Target, a carrier domain-containing protein from Actinomycetes: MTSTTSAIQSGSGAVRDQITERIIGALAQVLKKDAATLAPTTRLFDDLGLDSTTVLELLMRLEEDLEVEFDTEGLEQQHFETVQTLSEYVVDQLAD

Starting nanobody: QVQLQESGGGLVQAGGSLRLSCAASGTLGEILAMGWYRQAPGKERELVASIIRYTLPLYADSVKGRFTISRDNAKNTVYLQMNSLKPEDTAVYYCAVHIPSPSSKGDLLQYWGQGTQVTVSS

Structure prediction before any mutation:
């Protein structure tokens, strides 16, 4: 499944920041938490207590928001360590 | 109308092994996740291991390296191989599956098994 690239052509830091913001938004919705309590360093399992339901919901919301289907064969649990590590995975998926 | 049939629990000595299985049947559609949660007396239910979208395994830190989750897609069955069992693994283990809601895109339906007791004696 091919990824749709963003129309933004600024440097990789700006794209990562946009992706981080979208991940925080999706987490806030899935967990029913205030987005202001979430940060790039927030640990998804240790701090937020994600389980399989919330991981699946997060992935589905991100796929819809970004108009992409993630290839889960390359996706590993360590990518969900923090918001930042997930952002890096998503950026890599979009860059192809 | 989803039915979950769990098996494999029981009493085992510390250091031993058990293998749990859970077969899903009924009006399933695509099963987006299958896995196991556990609940010990006086504690909240916690994730043990799950397979997301056929290929992404998730494990609780407390079981990494000792437990292995696997899925047989043809049989809609998930297995949990539990090795090097410890008394703190004693709990009721519940199978859980997640299926897309037919009435609402993006929503999930979650189904639970009745639970199977695992008791690890020291």
């Amino acid at each position: 499944m091919t990824s749709t690239t963003s129309a933004i052509q600024s440097g990789s830091g700006a794209v990562r920041d946009q992706i981080t913001e979208r991940i925080i938004g999706a987490l806030a919705q899935v967990l029913k938490k205030d987005a202001a309590t979430l940060a790039p360093t927030t640990r998804l399992f240790d701090d937020l207590g994600l389980d399989s339901t919330t991981v699946l919901e997060l992935l589905m919301r991100l796929e819809e928001d970004l108009e992409v289907e993630f290839d889960t064969e390359g996706l590993e649990q360590q990518h969900f360590e923090t918001v930042q590590t997930l952002s890096e995975y998503v950026v890599d998926q979009l860059a192809d | 109308q989803v039915q979950l049939q769990e098996s494999g629990g029981g009493l085992v000595q510390a250091g031993g092994s058990l293998r749990l299985s859970c077969a899903a049947s009924g009006t399933l559609g695509e099963i987006l996740a299958m896995g196991w949660y556990r609940q010990a007396p006086g504690k909240e239910r916690e994730l043990v291991a799950s397979i997301i979208r056929y290929t992404l395994p998730l494990y609780a830190d407390s079981v990494k390296g000792r437990f292995t989750i696997s899925r047989d897609n043809a049989k809609n069955t998930v297995y949990l191989q539990m090795n090097s069992l410890k008394p703190e693994d004693t709990a009721v283990y519940y199978c859980a599956v997640h299926i897309p809601s037919p009435s609402s895109k993006g929503d999930l339906l979650q189904y639970w098994g009745q639970g199977t007791q695992v008791t690890v004696s020291s």

The site is largely helical, with a nonpolar patch at target Leu56 and Met60, another at Leu75 and Phe80, and acidic residues including Asp51, Glu57 and Glu63. The nanobody meets it with all three CDRs and part of its framework. Numbering is sequential along each chain and follows no antibody scheme.

All structures and effects come from computational prediction, and none has been confirmed by experiment. Substitutions are in the nanobody. Each mutant is compared with the template, the best design so far, and its substitutions are carried forward only if it improves on it.

## Mutant 1: positions 56 and 58

With Leu56 to Ile and Leu58 to Lys, both in CDR2, the predicted grip is far looser than before. In the template, Leu56 packs against target Leu75, Glu76 and Phe80, and Leu58 against target Ser52, Val55 and Gln77. The mutant cannot be placed reliably. Either the altered branching or the new charge could disturb this packing.

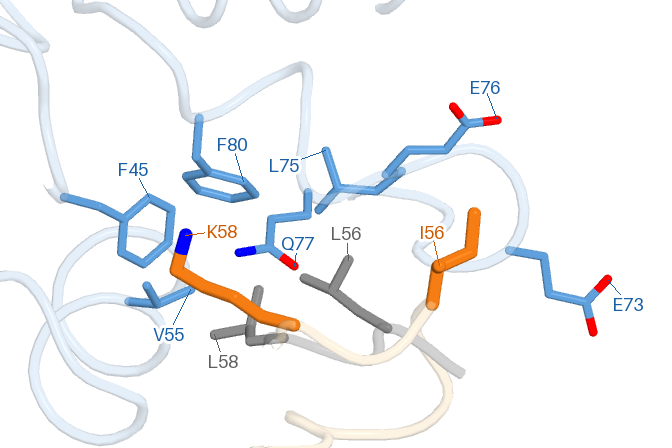
Leu56 to Ile and Leu58 to Lys, laid onto the template's pose near target Val55, Leu75 and Phe80, with old side chains gray, new ones orange and target residues blue. The close-ups each come from a single predicted structure, whose polar contacts are dashed; only those that persist from model to model count as bonds in the text.

## Mutant 2: positions 32 and 58

Leu32 to Val with Leu58 to Ile reduces predicted binding. Leu32, in CDR1, rests on target Leu56 and Met60. Both replacements remain nonpolar but branch closer to the backbone, so shape may matter, although the pose is too uncertain to show how.

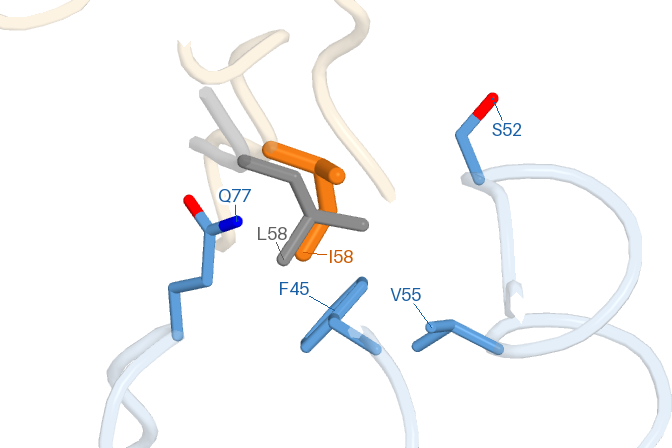
Leu58 to Ile beside target Ser52, Val55 and Gln77.

## Mutant 3: position 53

With Arg53 to Ile installed in CDR2, the nanobody is expected to be a far inferior binder. The arginine forms a salt bridge with target Glu63 and lies against Thr72. Isoleucine cannot supply that bridge, and no dependable binding geometry emerges.

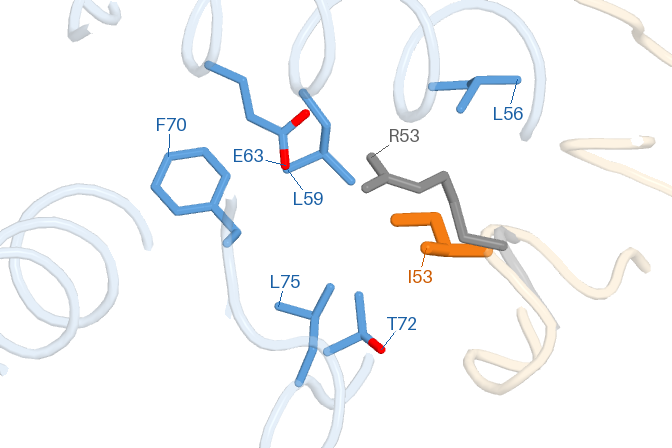
Arg53 to Ile near target Glu63 and Thr72.

## Mutant 4: positions 32 and 56

The mutant combining Leu32 to Ile and Leu56 to Met has a much looser modelled grip. Its position on the target is unresolved. Each substitution reshapes a leucine on one of the nonpolar patches, and their effects cannot be separated.

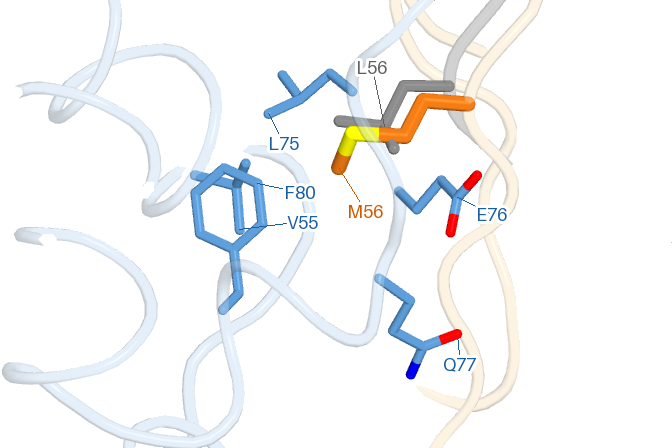
Leu56 to Met near target Leu75, Glu76 and Phe80.

## Mutant 5: position 53

Arg53 to Lys lowers predicted binding, though less severely than isoleucine does. The pose is again uncertain. Positive charge apparently helps without being sufficient, and reaching target Glu63 may require arginine's longer side chain and broad guanidinium group.

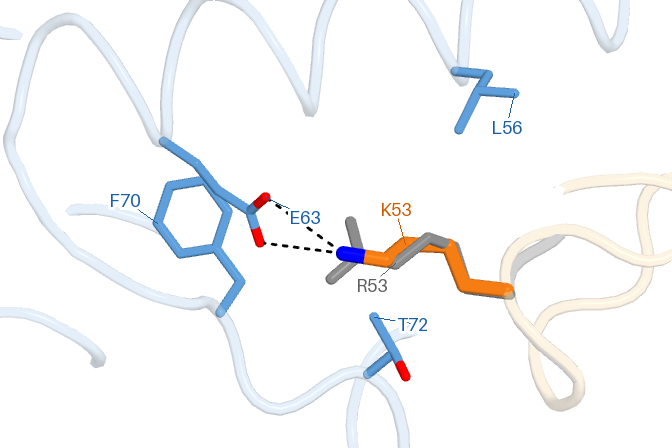
Arg53 to Lys near target Glu63 and Thr72.

## Mutant 6: positions 32 and 108

Leu32 to Ala with Leu108 to Arg, in CDR3, gives a much poorer binder in the prediction. Both leucines cover target Leu56 and Met60. Shrinking one and charging the other plausibly strips that patch of its nonpolar partners, and the model finds no convincing pose.

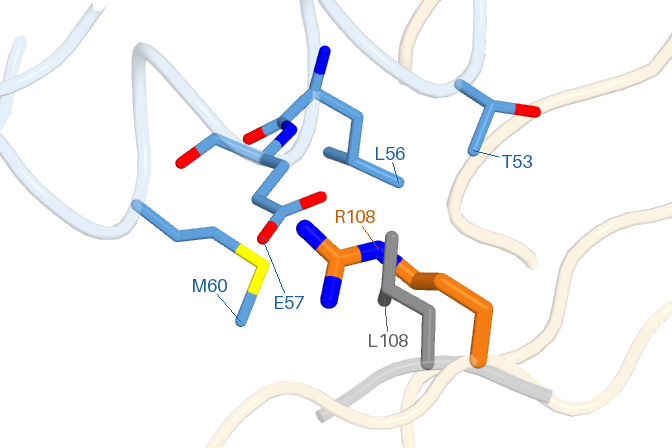
Leu108 to Arg beside target Leu56, Glu57 and Met60.

## Mutant 7: positions 55 and 58

With Thr55 to Ser and Leu58 to Met, the computed grip is looser. Thr55, in CDR2, hydrogen-bonds to the side chain and backbone of target Thr72 and packs against Glu73. Serine keeps the hydroxyl but lacks the methyl, while methionine is more flexible than leucine. Without a reliable pose, either could be responsible.

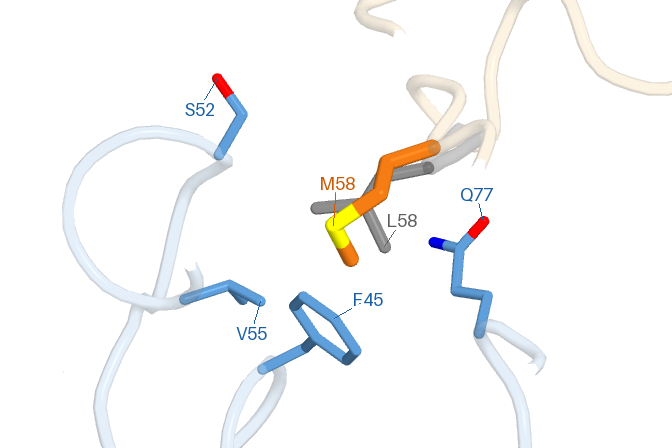
Leu58 to Met beside target Ser52, Val55 and Gln77.

## Mutant 8: position 57

Pro57 to Ile, in CDR2, boosts predicted binding. Both residues merely graze target Gln77, so the benefit seems indirect, perhaps from relaxing proline's backbone constraint. Nanobody Ser50 gains a hydrogen bond to target Ser52 as Tyr37 loses one, and Ile52 now reaches target Val55. This mutant becomes the template.

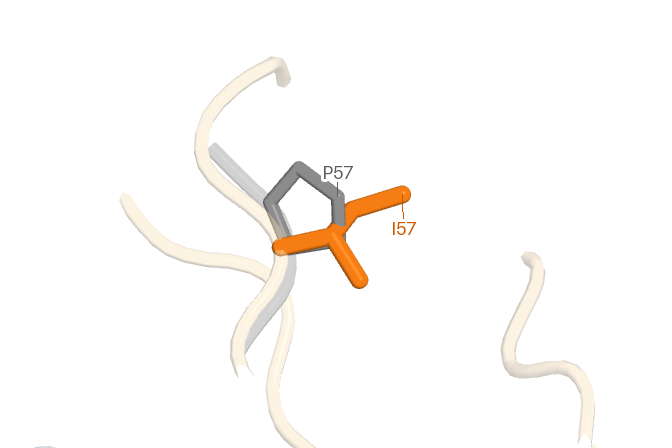
Pro57 to Ile, with no target residue close enough to be drawn.

## Mutant 9: positions 32 and 56

With Leu32 to Tyr and Leu56 to Tyr installed, the nanobody is predicted to be a far inferior binder. The leucines pack against target Leu56 and the Leu75–Phe80 patch, respectively. One or both tyrosines may be too bulky or polar there, but no trustworthy pose is available to confirm this.

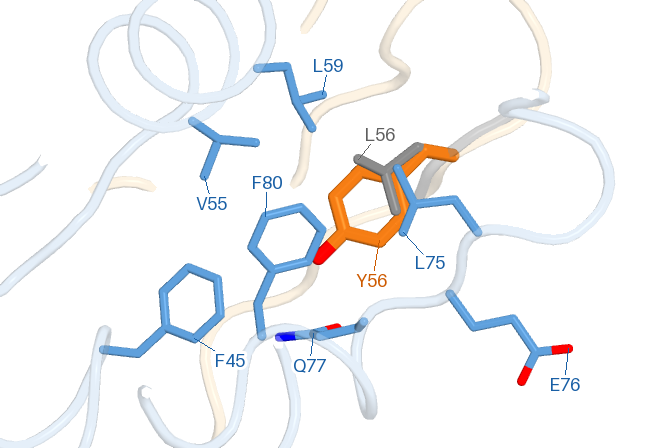
Leu56 to Tyr, laid onto the template's pose near target Leu75, Glu76 and Phe80.

## Mutant 10: positions 106 and 108

Gly106 to Leu with Leu108 to Val, both in CDR3, tightens the modelled grip. Glycine only brushes target Met60, whereas Leu106 packs against Met60, Arg61 and Glu64. Val108 keeps target Leu56 and Met60 but releases Glu57. Nanobody Lys105 gains a salt bridge with target Glu64, while Asp107 comes close to the like-charged target Glu57. The added packing plausibly helps, and both substitutions enter the template.

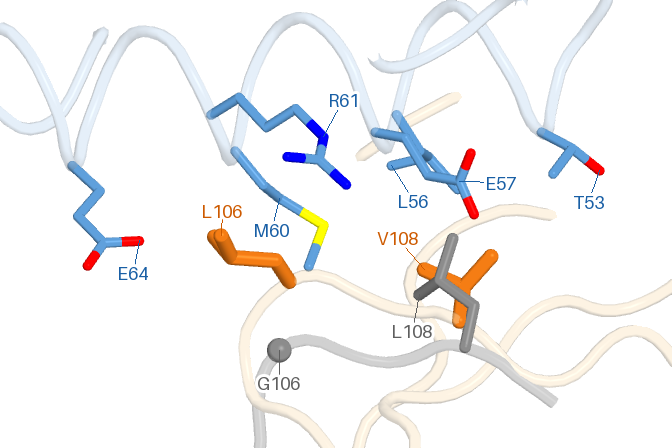
Gly106 to Leu and Leu108 to Val against target Leu56, Met60, Arg61 and Glu64.

## Mutant 11: positions 52 and 108

Ile52 to Val, in CDR2, with Val108 to Leu leaves predicted binding about as it was. Val52 keeps target Ser52 and Leu56 but loses Val55, while Leu108 regains target Glu57. Among other shifts, nanobody Ser50 loses its hydrogen bond and Gln110 gains one to target Thr53. These changes may be minor or may cancel, and the template stands.

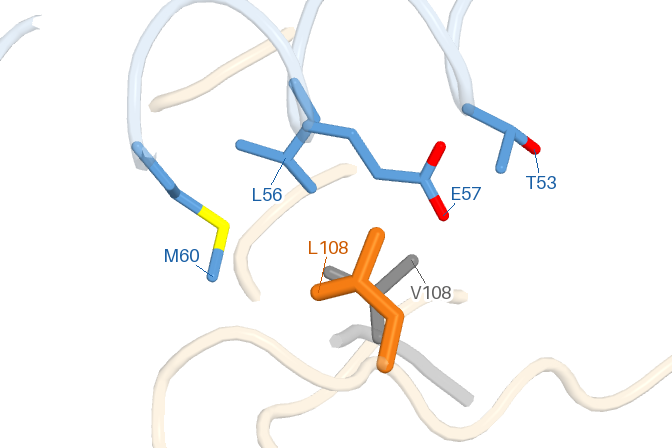
Val108 to Leu beside target Leu56, Glu57 and Met60.

## Mutant 12: positions 32 and 106

Leu32 to Met with Leu106 to Asp is expected to make an inferior binder. Met32 adds contact with target Met60, but Asp106 gives up the leucine's packing and sets a negative charge near target Glu64. The bridge from nanobody Lys105 to that glutamate also disappears, so the aspartate is the likelier cause.

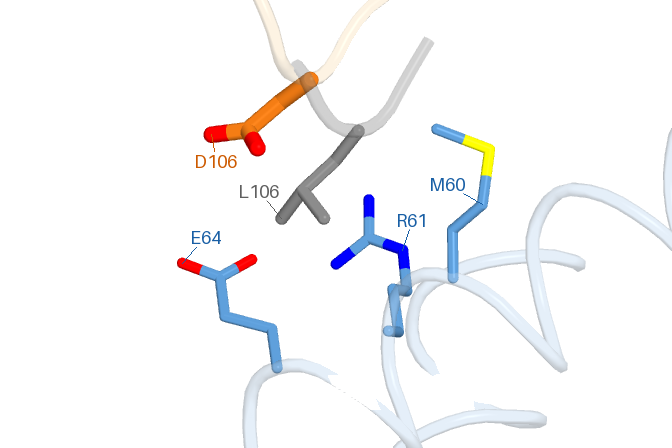
Leu106 to Asp near target Met60, Arg61 and Glu64.

## Mutant 13: positions 98 and 110

With His98 to Glu and Gln110 to Arg, both in CDR3, the predicted grip is tighter. Glu98 retains the histidine's hydrogen bond to target Thr53 and its packing on Leu56, though not on Thr53. Where glutamine hardly meets Thr53, Arg110 hydrogen-bonds to it and forms a salt bridge with target Asp51.

Nanobody Asp107 also gains a bridge to target Arg61, and Val108 adds packing on target Thr53 and a backbone hydrogen bond to Glu57. The new charge pairs may explain the gain, but neither substitution is tested alone. Both join the template.

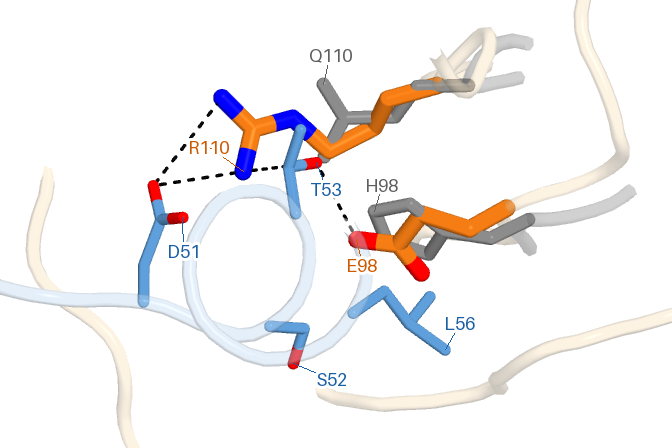
His98 to Glu and Gln110 to Arg near target Asp51, Thr53 and Leu56.

## Mutant 14: position 107

Asp107 to Glu, in CDR3, leaves computed binding essentially unchanged. The longer side chain loses the bridge to target Arg61 but also escapes the like charge of Glu57, and these effects may offset each other. Nanobody Leu106 slips off target Met60 without evident cost. The template keeps aspartate.

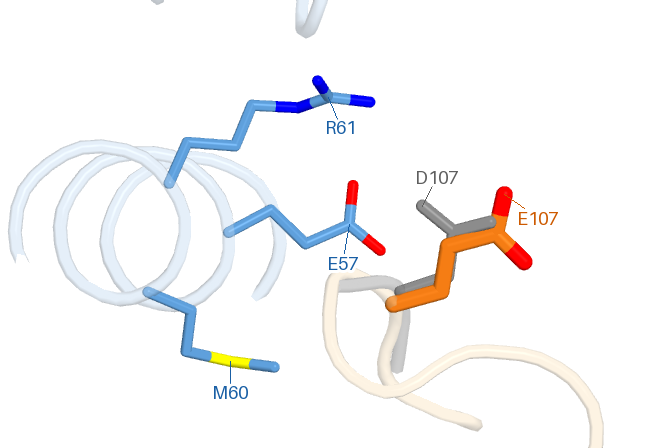
Asp107 to Glu near target Glu57, Met60 and Arg61.

## Mutant 15: positions 56 and 108

With Leu56 to Ile and Val108 to Phe installed, the nanobody is modelled as a far inferior binder. Ile56 keeps target Leu75 but exchanges Glu76 and Phe80 for Thr72. Phe108 loses target Met60 and the backbone bond to Glu57, and the bridge from nanobody Asp107 breaks. Both nonpolar patches appear less well covered, so either substitution could account for the loss.

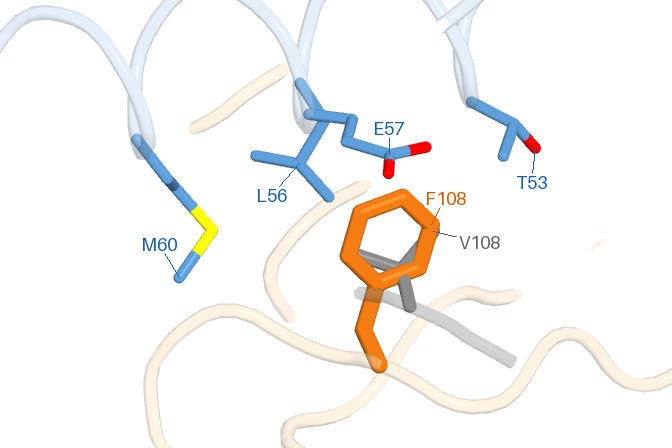
Val108 to Phe beside target Thr53, Leu56, Glu57 and Met60.

## Mutant 16: positions 107 and 109

The mutant carrying Asp107 to Glu and Leu109 to Ala has a predicted grip no tighter or looser than before. Glu107 lies against target Glu57 and again forgoes the Arg61 bridge. Position 109, in CDR3, makes no lasting target contact with either side chain, which probably explains its tolerance. Neither substitution is kept.

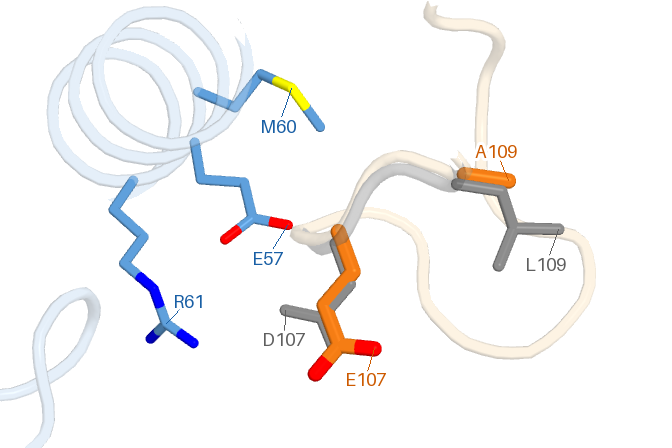
Asp107 to Glu and Leu109 to Ala, with target Glu57, Met60 and Arg61.

## Mutant 17: positions 53 and 56

Arg53 to Lys with Leu56 to Asn sharply reduces predicted binding. Lys53 fails to bridge to target Glu63, and the polar Asn56 only skims target Thr72 and Leu75. Between them, nanobody Thr55 loses its hydrogen bonds to target Thr72, suggesting that these CDR2 contacts support one another.

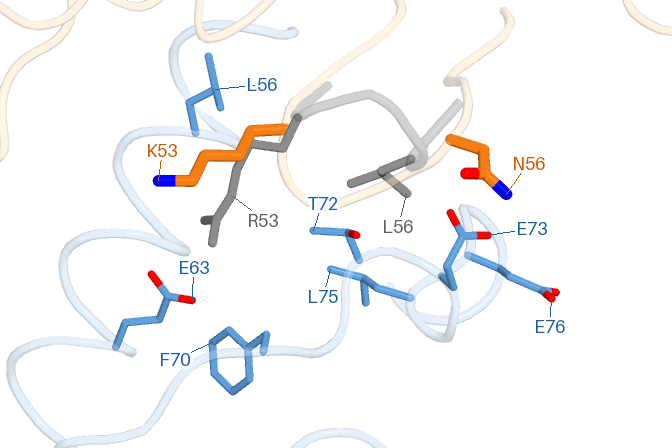
Arg53 to Lys and Leu56 to Asn near target Glu63, Thr72 and Leu75.

## Mutant 18: position 58

Leu58 to Thr is expected to give a much poorer binder. Threonine still touches target Phe45 and Gln77, as leucine does in this template. Nanobody Ser50 loses its bond to target Ser52, but Glu98 gains one and Ala33 reaches target Leu56. The contacts do not explain so large a drop, although the smaller, more polar side chain may pack less well.

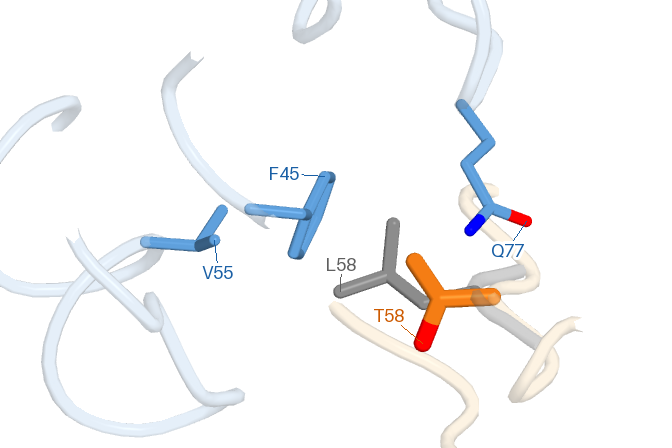
Leu58 to Thr beside target Phe45, Val55 and Gln77.

## The final design

The best design overall is mutant 13: QVQLQESGGGLVQAGGSLRLSCAASGTLGEILAMGWYRQAPGKERELVASIIRYTLILYADSVKGRFTISRDNAKNTVYLQMNSLKPEDTAVYYCAVEIPSPSSKLDVLRYWGQGTQVTVSS

It carries Pro57 to Ile, His98 to Glu, Gly106 to Leu, Leu108 to Val and Gln110 to Arg. Its interface is modelled with confidence, and its predicted binding is far stronger than that of the starting nanobody.

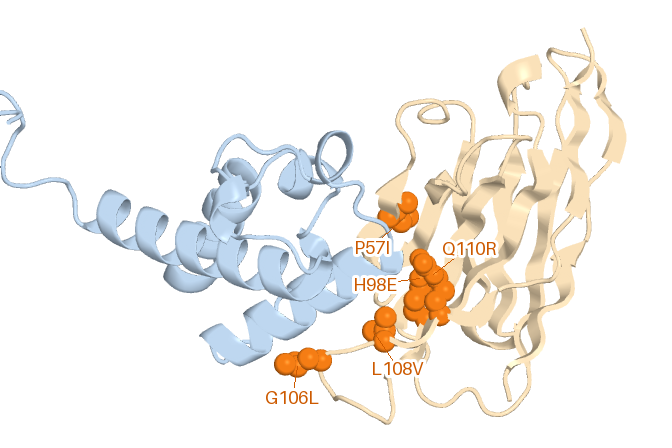
The final complex, with the target pale blue, the nanobody pale orange and the side chains that differ from the start as orange spheres.

The predictions favor a CDR2 that keeps Arg53 for target Glu63, Thr55 for target Thr72, Leu56 for the Leu75–Phe80 patch and Leu58 for target Phe45 and Gln77, with isoleucine in place of proline at 57. Over target Leu56 and Met60, they favor medium-sized aliphatic side chains: Leu32, Leu106, and valine or leucine at 108. Glu98 and Arg110 are favored as a pair, engaging target Thr53 and Asp51, while positions 107 and 109 appear more permissive.

The clearest changes to avoid are replacing Arg53, even with lysine, and shrinking Leu58 to threonine. Evidence from paired substitutions also argues against altering nanobody Leu32 or Leu56, placing an acid at 106, or putting a bulky or charged residue at 108.